User: The target is an Hpt domain-containing protein from Candidatus Kryptonium thompsoni.

Target sequence: MGDIPADEWKKLIKFFIDTAEEKVNQMKKALETKDLKVIQLYAHQLKGSGEAFGFQEITEISELIEQKCILDSCSDDELCKMIQKLSDTIEKFKSRYIN

Starting nanobody, numbered sequentially: QVQLVESGGGLVQAGGSLRLSCAVSGRTDSIISVGWFRQAPGKEREFVATIIWDIRRTLYADSVKGRFTISRDTAKNMVFLQMNSLKIEDTALYYCAVVTNVDYLGGRRPEDYDYWGQGTQVTVSS

Modelled complex:
């Protein structure tokens, strides 16, 4: 963080959120066809970028989704709920940081 | 519209530790960052530490780096200031405060902060 001006932080946060929205939309589409590998890919990417940026909540939800896809260990309904929770979390951050 | 209540202050010997808590309530969906400030008698209010609400990013005053840690309970609307290796010069009234305007994200000046608690006293004795 350091002494980076607030407007530069806002731009970095906006870029992350826009990217995260796109990846969640791709997860939702992949769920329609039960493509667990695509869901796993985007969850893995969000886990990594969330961790690097410091968005703990996004990182934790993404990690859970990735692990469930790897293990093939939850129902489509459970996976849908986790993806929706990730989507809701991103929307919360969008309304908070991007006006 | 945001209320803040500090707790955990007290009397402690130099070299000791205290943990301050800040309970945040009200329109918590508007919180951008939370900071700790302190004011010793006869001095101006001084920045201590800040944390961005949703991101693991923190900033500290040079005088407290390595001794103080700001953190947030992600399951609760609580912010903490862990104060280790306390010194006599840390004696002050400690305030938590919130930024609700994203234009002041991570601010270090008192005027960047919209809502303030009433403070909790920390007294460090020799």
């Amino acid at each position: 963080m350091g002494d980076i001006p607030a407007d530069e932080w806002k731009k970095l946060i906006k870029f992350f959120i826009d990217t995260a929205e796109e990846k969640v939309n791709q997860m939702k589409k992949a769920l329609e066809t039960k493509d667990l590998k695509v869901i796993q890919l985007y969850a893995h990417q969000l886990k990594g970028s969330g961790e690097a940026f410091g968005f703990q909540e996004i990182t934790e939800i993404s990690e859970l989704i990735e692990q469930k896809c790897i293990l093939d260990s939850c129902s489509d309904d459970e996976l849908c709920k986790m993806i929706q929770k990730l989507s809701d979390t991103i929307e919360k951050f969008k309304s908070r940081y991007i006006n | 519209q945001v209320q803040l209540v500090e707790s955990g202050g007290g009397l402690v010997q130099a070299g000791g530790s205290l943990r301050l808590s800040c309970a945040v309530s009200g329109r918590t969906d508007s919180i951008i960052s939370v900071g700790w400030f302190r004011q010793a008698p006869g001095k101006e209010r001084e920045f201590v530490a800040t944390i961005i609400w949703d991101i693991r990013r923190t900033l500290y005053a040079d005088s407290v780096k390595g001794r103080f840690t700001i953190s947030r309970d992600t399951a609760k609307n609580m912010v903490f200031l862990q104060m280790n290796s306390l010194k006599i010069e840390d004696t002050a009234l400690y305030y938590c405060a919130v930024v609700t305007n994203v234009d002041y994200l991570g601010g270090r000046r008192p005027e960047d902060y919209d809502y303030w608690g009433q403070g909790t006293q920390v007294t460090v004795s020799s």

Every structure and every change in binding here is a computer prediction, not a measurement.

The first candidate makes the substitutions R56S and R108D. Binder R56, in CDR2, lies against target G54 and Q56 and shares a backbone hydrogen bond with G54, while R108, in CDR3, forms a salt bridge with target D3. What happens?

Model: Predicted binding is about the same, so the starting design remains the incumbent. Neither new residue keeps a steady contact, and binder I55 loses target F53. The lost contacts do not explain why the pair costs so little.

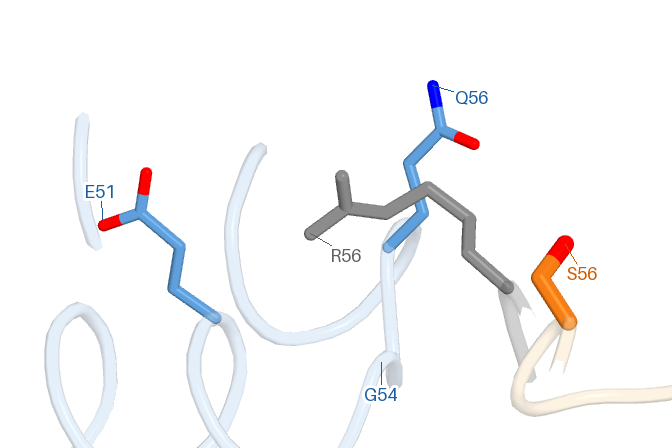
R56S near target E51, G54 and Q56, with the old side chain gray, the new one orange and target residues blue. In every panel, a dashed line is a polar contact in that particular model; the text goes by what most predictions agree on, which may be fewer bonds.

User: What about T28M with I52L? Binder T28, in CDR1, has no lasting contact, and I52, in CDR2, only grazes target Y97.

Model: This is a better predicted binder and becomes the incumbent. Neither new side chain settles against the target, binder D54 loses its backbone hydrogen bond to target Y97, and binder R57 leaves target M1. The contacts account for neither the gain nor which substitution supplies it.

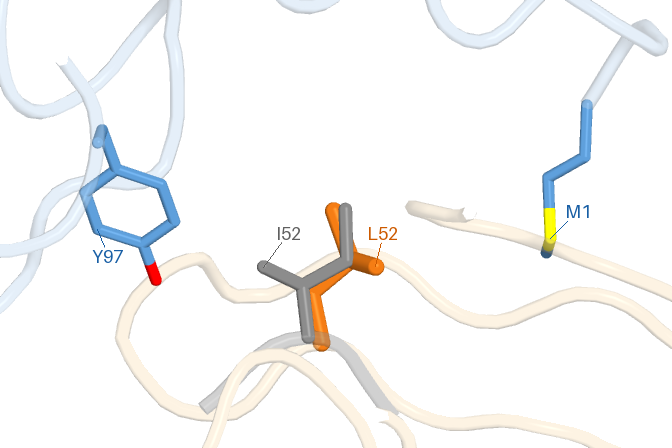
I52L with target M1 and Y97.

User: Next come R56Q and R57A. Binder R56 holds target G54, while R57 rests on target W9 and hydrogen-bonds to the backbone of A52 and F53.

Model: The candidate is a much poorer predicted binder and is dropped. Binder Q56 only brushes target F53 and G54, and A57 keeps W9 without the hydrogen bonds. Binder L59 gains W9, but V102 loses target K10 and R108 loses D3. Removing hydrogen bonds at two neighboring positions probably loosens CDR2.

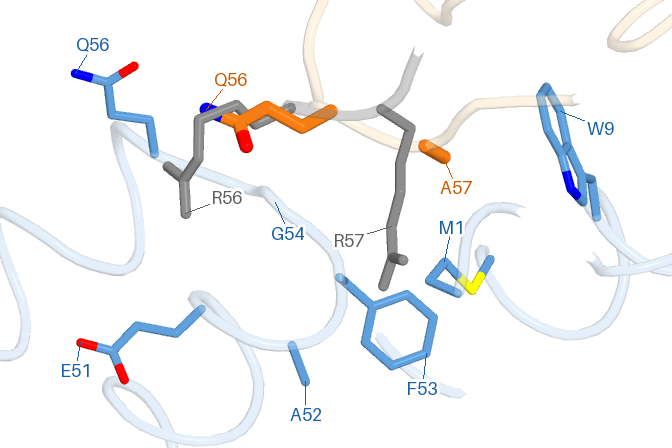
R56Q and R57A with target W9, A52, F53 and G54.

User: And G106N alone? This CDR3 glycine makes no steady contact.

Model: It gives a better predicted binder, the new incumbent. Binder N106 hydrogen-bonds to the backbone of target I4 and sits against A6, although binder L105 loses target Y97. The small amide likely gives CDR3 a foothold near the target's N-terminus, where glycine has no side chain to offer.

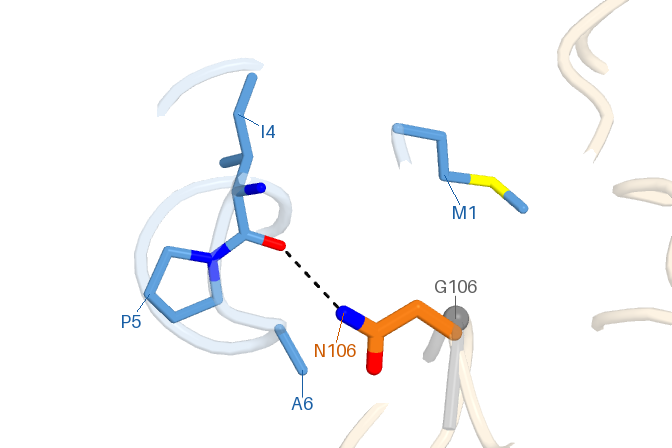
G106N with target I4, P5 and A6.

User: How do T58K and D103I fare? Binder T58, in CDR2, skims target M1, and D103, in CDR3, forms a salt bridge with target K10.

Model: Together they make a far poorer predicted binder, so the incumbent stays. Binder K58 finds no partner, I103 hardly reaches target A6 and K10, and N106 loses A6. Isoleucine cannot balance the lysine's charge, a plausible cause, though T58K may contribute.

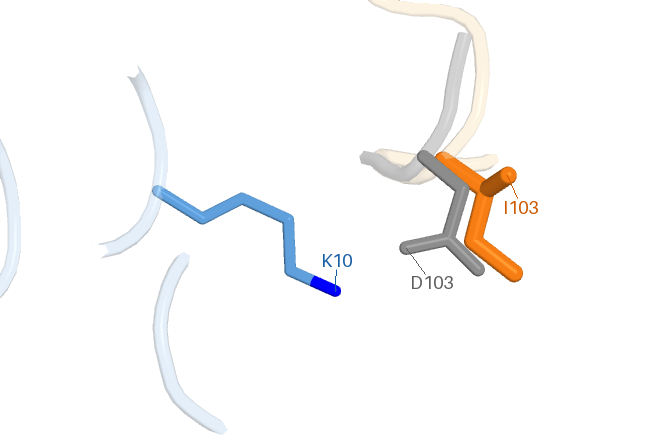
D103I beside target K10.

User: Suppose D29Y joins D54Y. Binder D29, in CDR1, has a backbone hydrogen bond to target R96. Binder D54, in CDR2, lies against target F93, R96 and Y97, with a salt bridge to R96 and a hydrogen bond to Y97.

Model: That is a much poorer predicted binder and is set aside. The pose shifts: binder Y29 meets target F93, R96 and Y97, while Y54 lies on target G54, F55 and Y97. Binder I32 and L52 gain target W9, but I55 loses G54 and F55. The new aromatic contacts apparently cannot make up for the lost salt bridge and displaced CDR2.

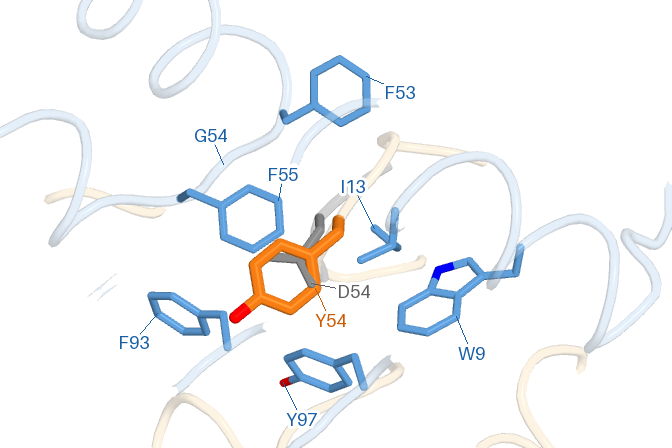
D54Y with target G54, F55, F93 and Y97, the old binder laid onto the new pose.

User: What does R56G do by itself? Binder R56 still lies on target G54, bonded backbone to backbone.

Model: The result is a poorer predicted binder, and the incumbent holds. Binder G56 has no stable contact and I55 loses target I13, though L105 gains target A6. Since the earlier serine candidate holds level, the trouble may be glycine's flexibility more than arginine's absence.

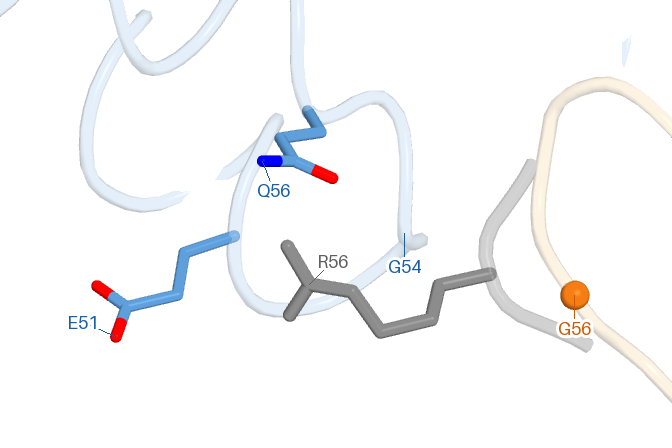
R56G near target E51, G54 and Q56.

User: Now L52S with L59G, both in CDR2. Binder L52 by now rests on target M1, and L59 lightly touches M1 and G2.

Model: This candidate is a far poorer predicted binder and goes no further. Neither replacement holds the target. Binder I55 also loses target I13 and F53, and N106 loses its bond to I4. Those wider losses suggest that one or both leucines support the binding loops.

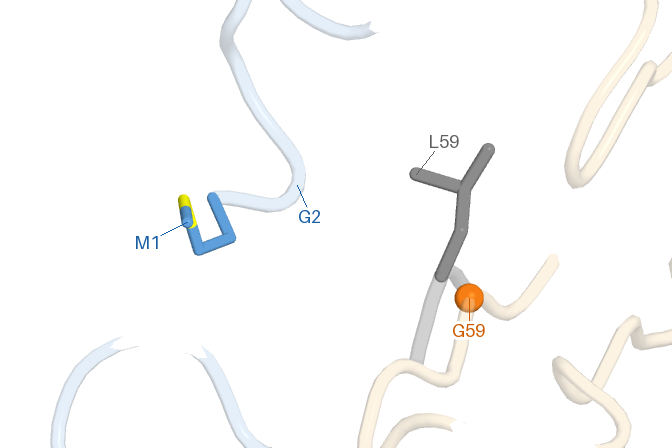
L59G with target M1 and G2.

User: What of D54F with R56K? Binder D54 has its contacts with target F93, R96 and Y97, and R56 its hold on target G54.

Model: A much poorer predicted binder results, leaving the incumbent in place. The complex cannot be modelled reliably, so new contacts are unknown. Phenylalanine can form neither of the aspartate's polar bonds, making it a suspect, but R56K is not excluded.

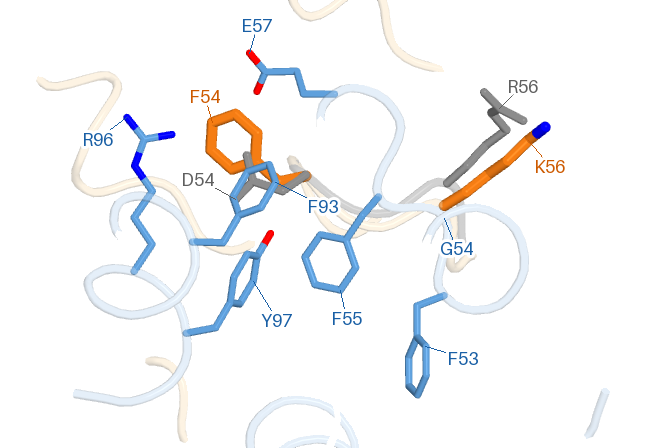
D54F and R56K with target G54, F55, F93, R96 and Y97.

User: And S33T with L105I? Binder S33, in CDR1, has no steady contact, while L105, in CDR3, leans on target W9.

Model: The pair yields a better predicted binder and takes over as incumbent. Binder T33 stays clear of the target, and I105 covers both target A6 and W9. Binder L52 gains W9 and N106 hydrogen-bonds to it, while N106 loses A6 and V102 loses Y97. A closer fit around the tryptophan may explain the gain, though neither substitution is tested alone.

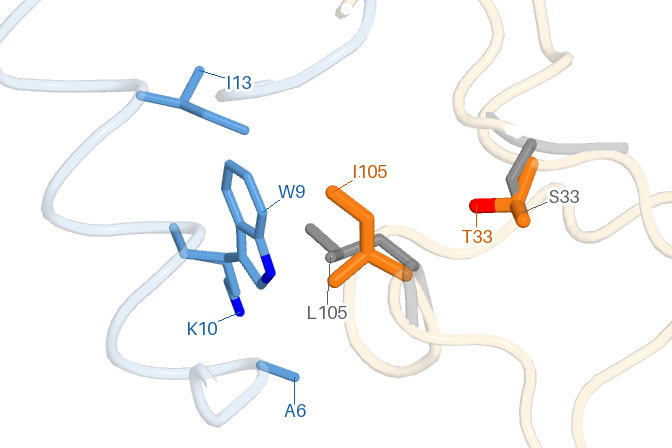
L105I and S33T with target A6, W9, K10 and I13.

User: How does R56G behave in this incumbent? Binder R56 now hydrogen-bonds to the backbone of target E51 as well as holding G54.

Model: Here it makes a far poorer predicted binder and is again discarded. Binder G56 keeps none of these contacts, and N106 loses its bond to target W9. The larger penalty may reflect the extra hydrogen bond now at stake.

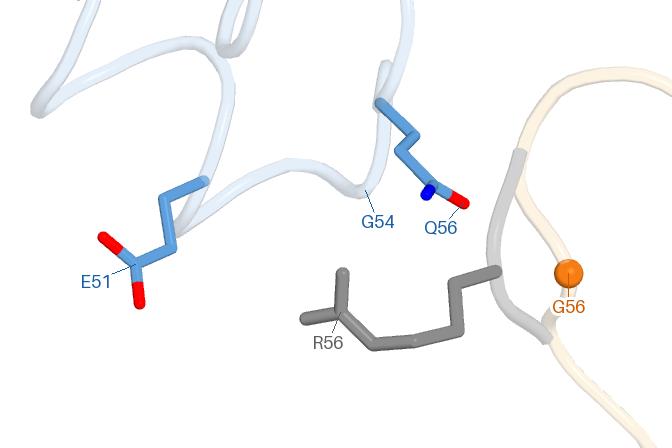
R56G with target E51, G54 and Q56.

User: Consider D103G with N106Q. Binder D103 pairs with target K10, and N106 hydrogen-bonds to target W9 and the I4 backbone.

Model: The incumbent stays, because this is a much poorer predicted binder. Binder G103 only grazes target A6. Q106 keeps the I4 bond and lies against I4 and P5 but misses W9, while binder V102 regains target Y97. Losing the K10 salt bridge again accompanies a large drop, though the glutamine may share responsibility.

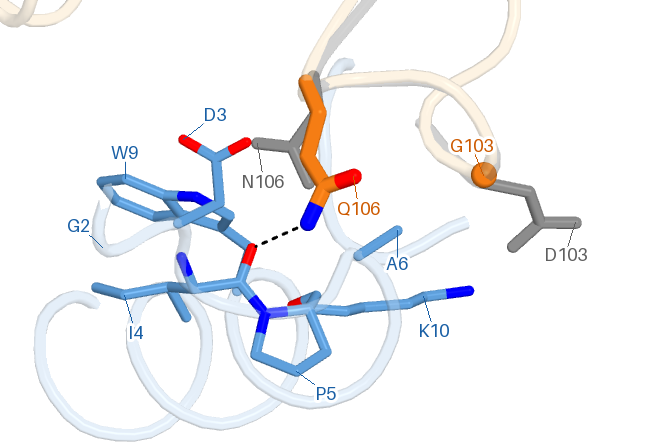
D103G and N106Q with target I4, P5, A6, W9 and K10.

User: What about M28T with N106D? Binder M28 just brushes target R96, and N106 has its bonds to target I4 and W9.

Model: This is a far poorer predicted binder and is not kept. Binder T28 brushes R96 as before, but D106 loses both bonds, and R108 parts from target D3. Aspartate lacks the amide's hydrogen-bond donor and may be repelled by D3, although restoring T28 could also matter.

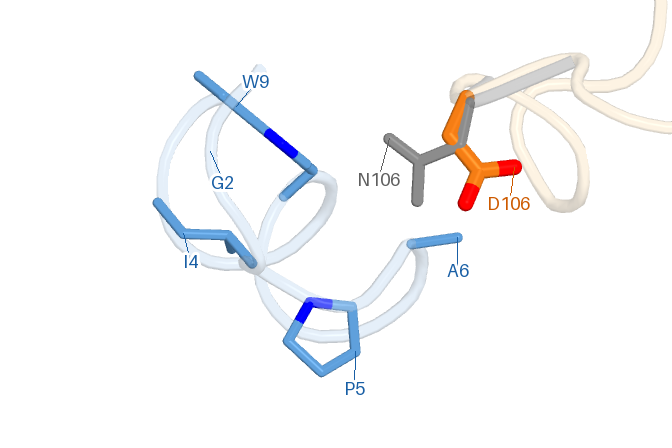
N106D with target I4, P5, A6 and W9.

User: And R108G alone, replacing the binder arginine that pairs with target D3?

Model: It is neither a better nor a poorer predicted binder, so the incumbent stands. Binder G108 makes no lasting contact. As the R108D candidate also suggests, this salt bridge seems dispensable, perhaps because it lies on a mobile, solvent-exposed end of the target.

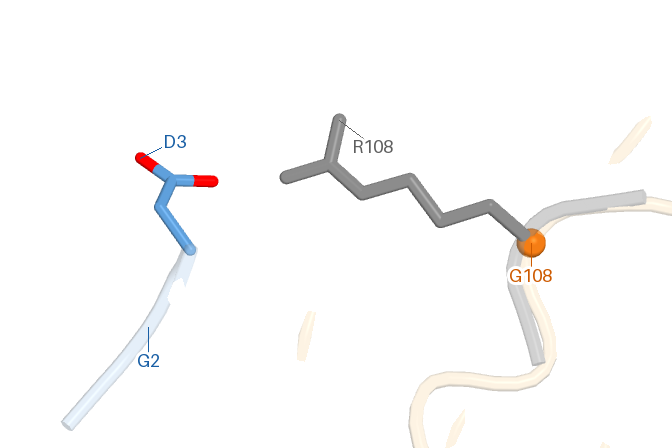
R108G with target G2 and D3.

User: Next is R56G with N106L. Binder R56 bonds to target E51 and G54, and N106 to target I4 and W9.

Model: The combination is a much poorer predicted binder and is dropped. Binder G56 loses its contacts, and L106 lies on target P5, A6 and W9 without hydrogen bonds. Binder V102 gains target Y97, while I55 loses I13. R56G alone is already very costly, so the leucine's own effect is unclear.

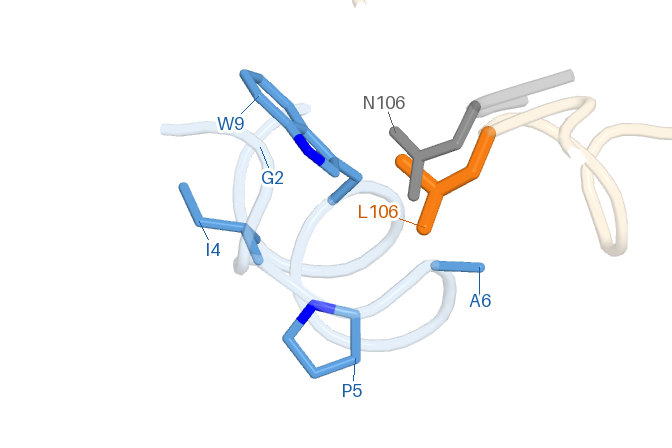
N106L with target I4, P5, A6 and W9.

User: What if N106R is the only substitution, replacing the amide that bonds to target I4 and W9?

Model: It is a comparable predicted binder, and the incumbent remains. Binder R106 forms a salt bridge with target D3 and lies along I4 and P5, while V102 gains target Y97. These contacts seem to offset the lost hydrogen bonds, so asparagine is not the only workable choice.

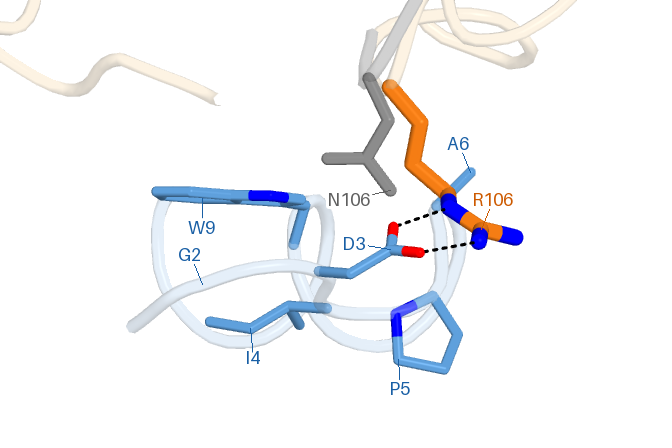
N106R with target D3, I4, P5 and W9.

User: And D54T? Binder D54 sits against target F55, F93 and Y97, with its salt bridge to R96 and hydrogen bond to Y97.

Model: This one is a far poorer predicted binder and is not adopted. No trustworthy pose emerges. With only this position changed, the result suggests that being small and polar is not enough: the carboxylate facing target R96 probably anchors the interface.

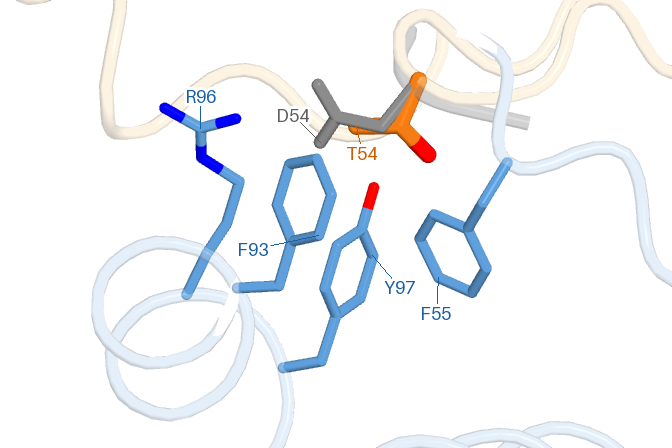
D54T with target F55, F93, R96 and Y97, the variant laid onto the earlier design's pose.

User: Which design comes out best, and what does this target want?

Model: The incumbent carrying T28M, S33T, I52L, L105I and G106N is a far better predicted binder than the start, with a confidently modelled interface.

Its sequence: QVQLVESGGGLVQAGGSLRLSCAVSGRMDSIITVGWFRQAPGKEREFVATILWDIRRTLYADSVKGRFTISRDTAKNMVFLQMNSLKIEDTALYYCAVVTNVDYINGRRPEDYDYWGQGTQVTVSS

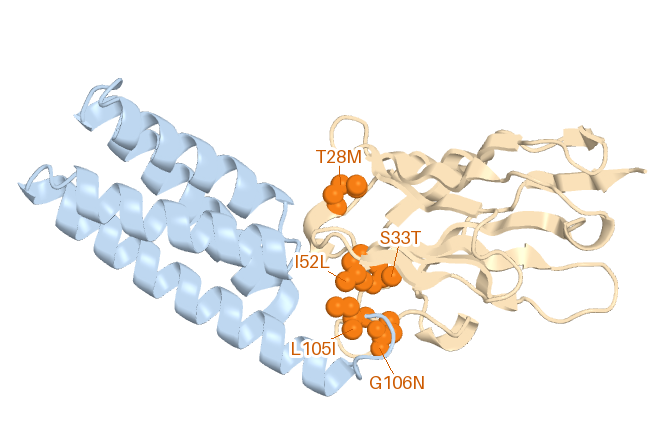
The whole final complex, with the target pale blue, the binder pale orange and side chains that differ from the start as orange spheres.

The predictions favor aspartate at binder position 54, facing target R96 and Y97, and probably at 103, facing target K10. They favor hydrophobic side chains around target W9: binder L52, I105 and I55, which also reaches target I13, F53 and F55, though none is tested alone. Binder R56 and R57 are worth keeping, R56 for its bonds to the backbone of target E51 and G54. Position 106 suits a hydrogen-bond donor, asparagine or arginine, while the salt bridge from 108 appears optional.

The predictions disfavor replacing binder D54 and putting glycine at 56. Less certainly, since these substitutions come in pairs, they also disfavor removing the charge at 103, placing aspartate at 106, and shrinking the leucines at 52 and 59.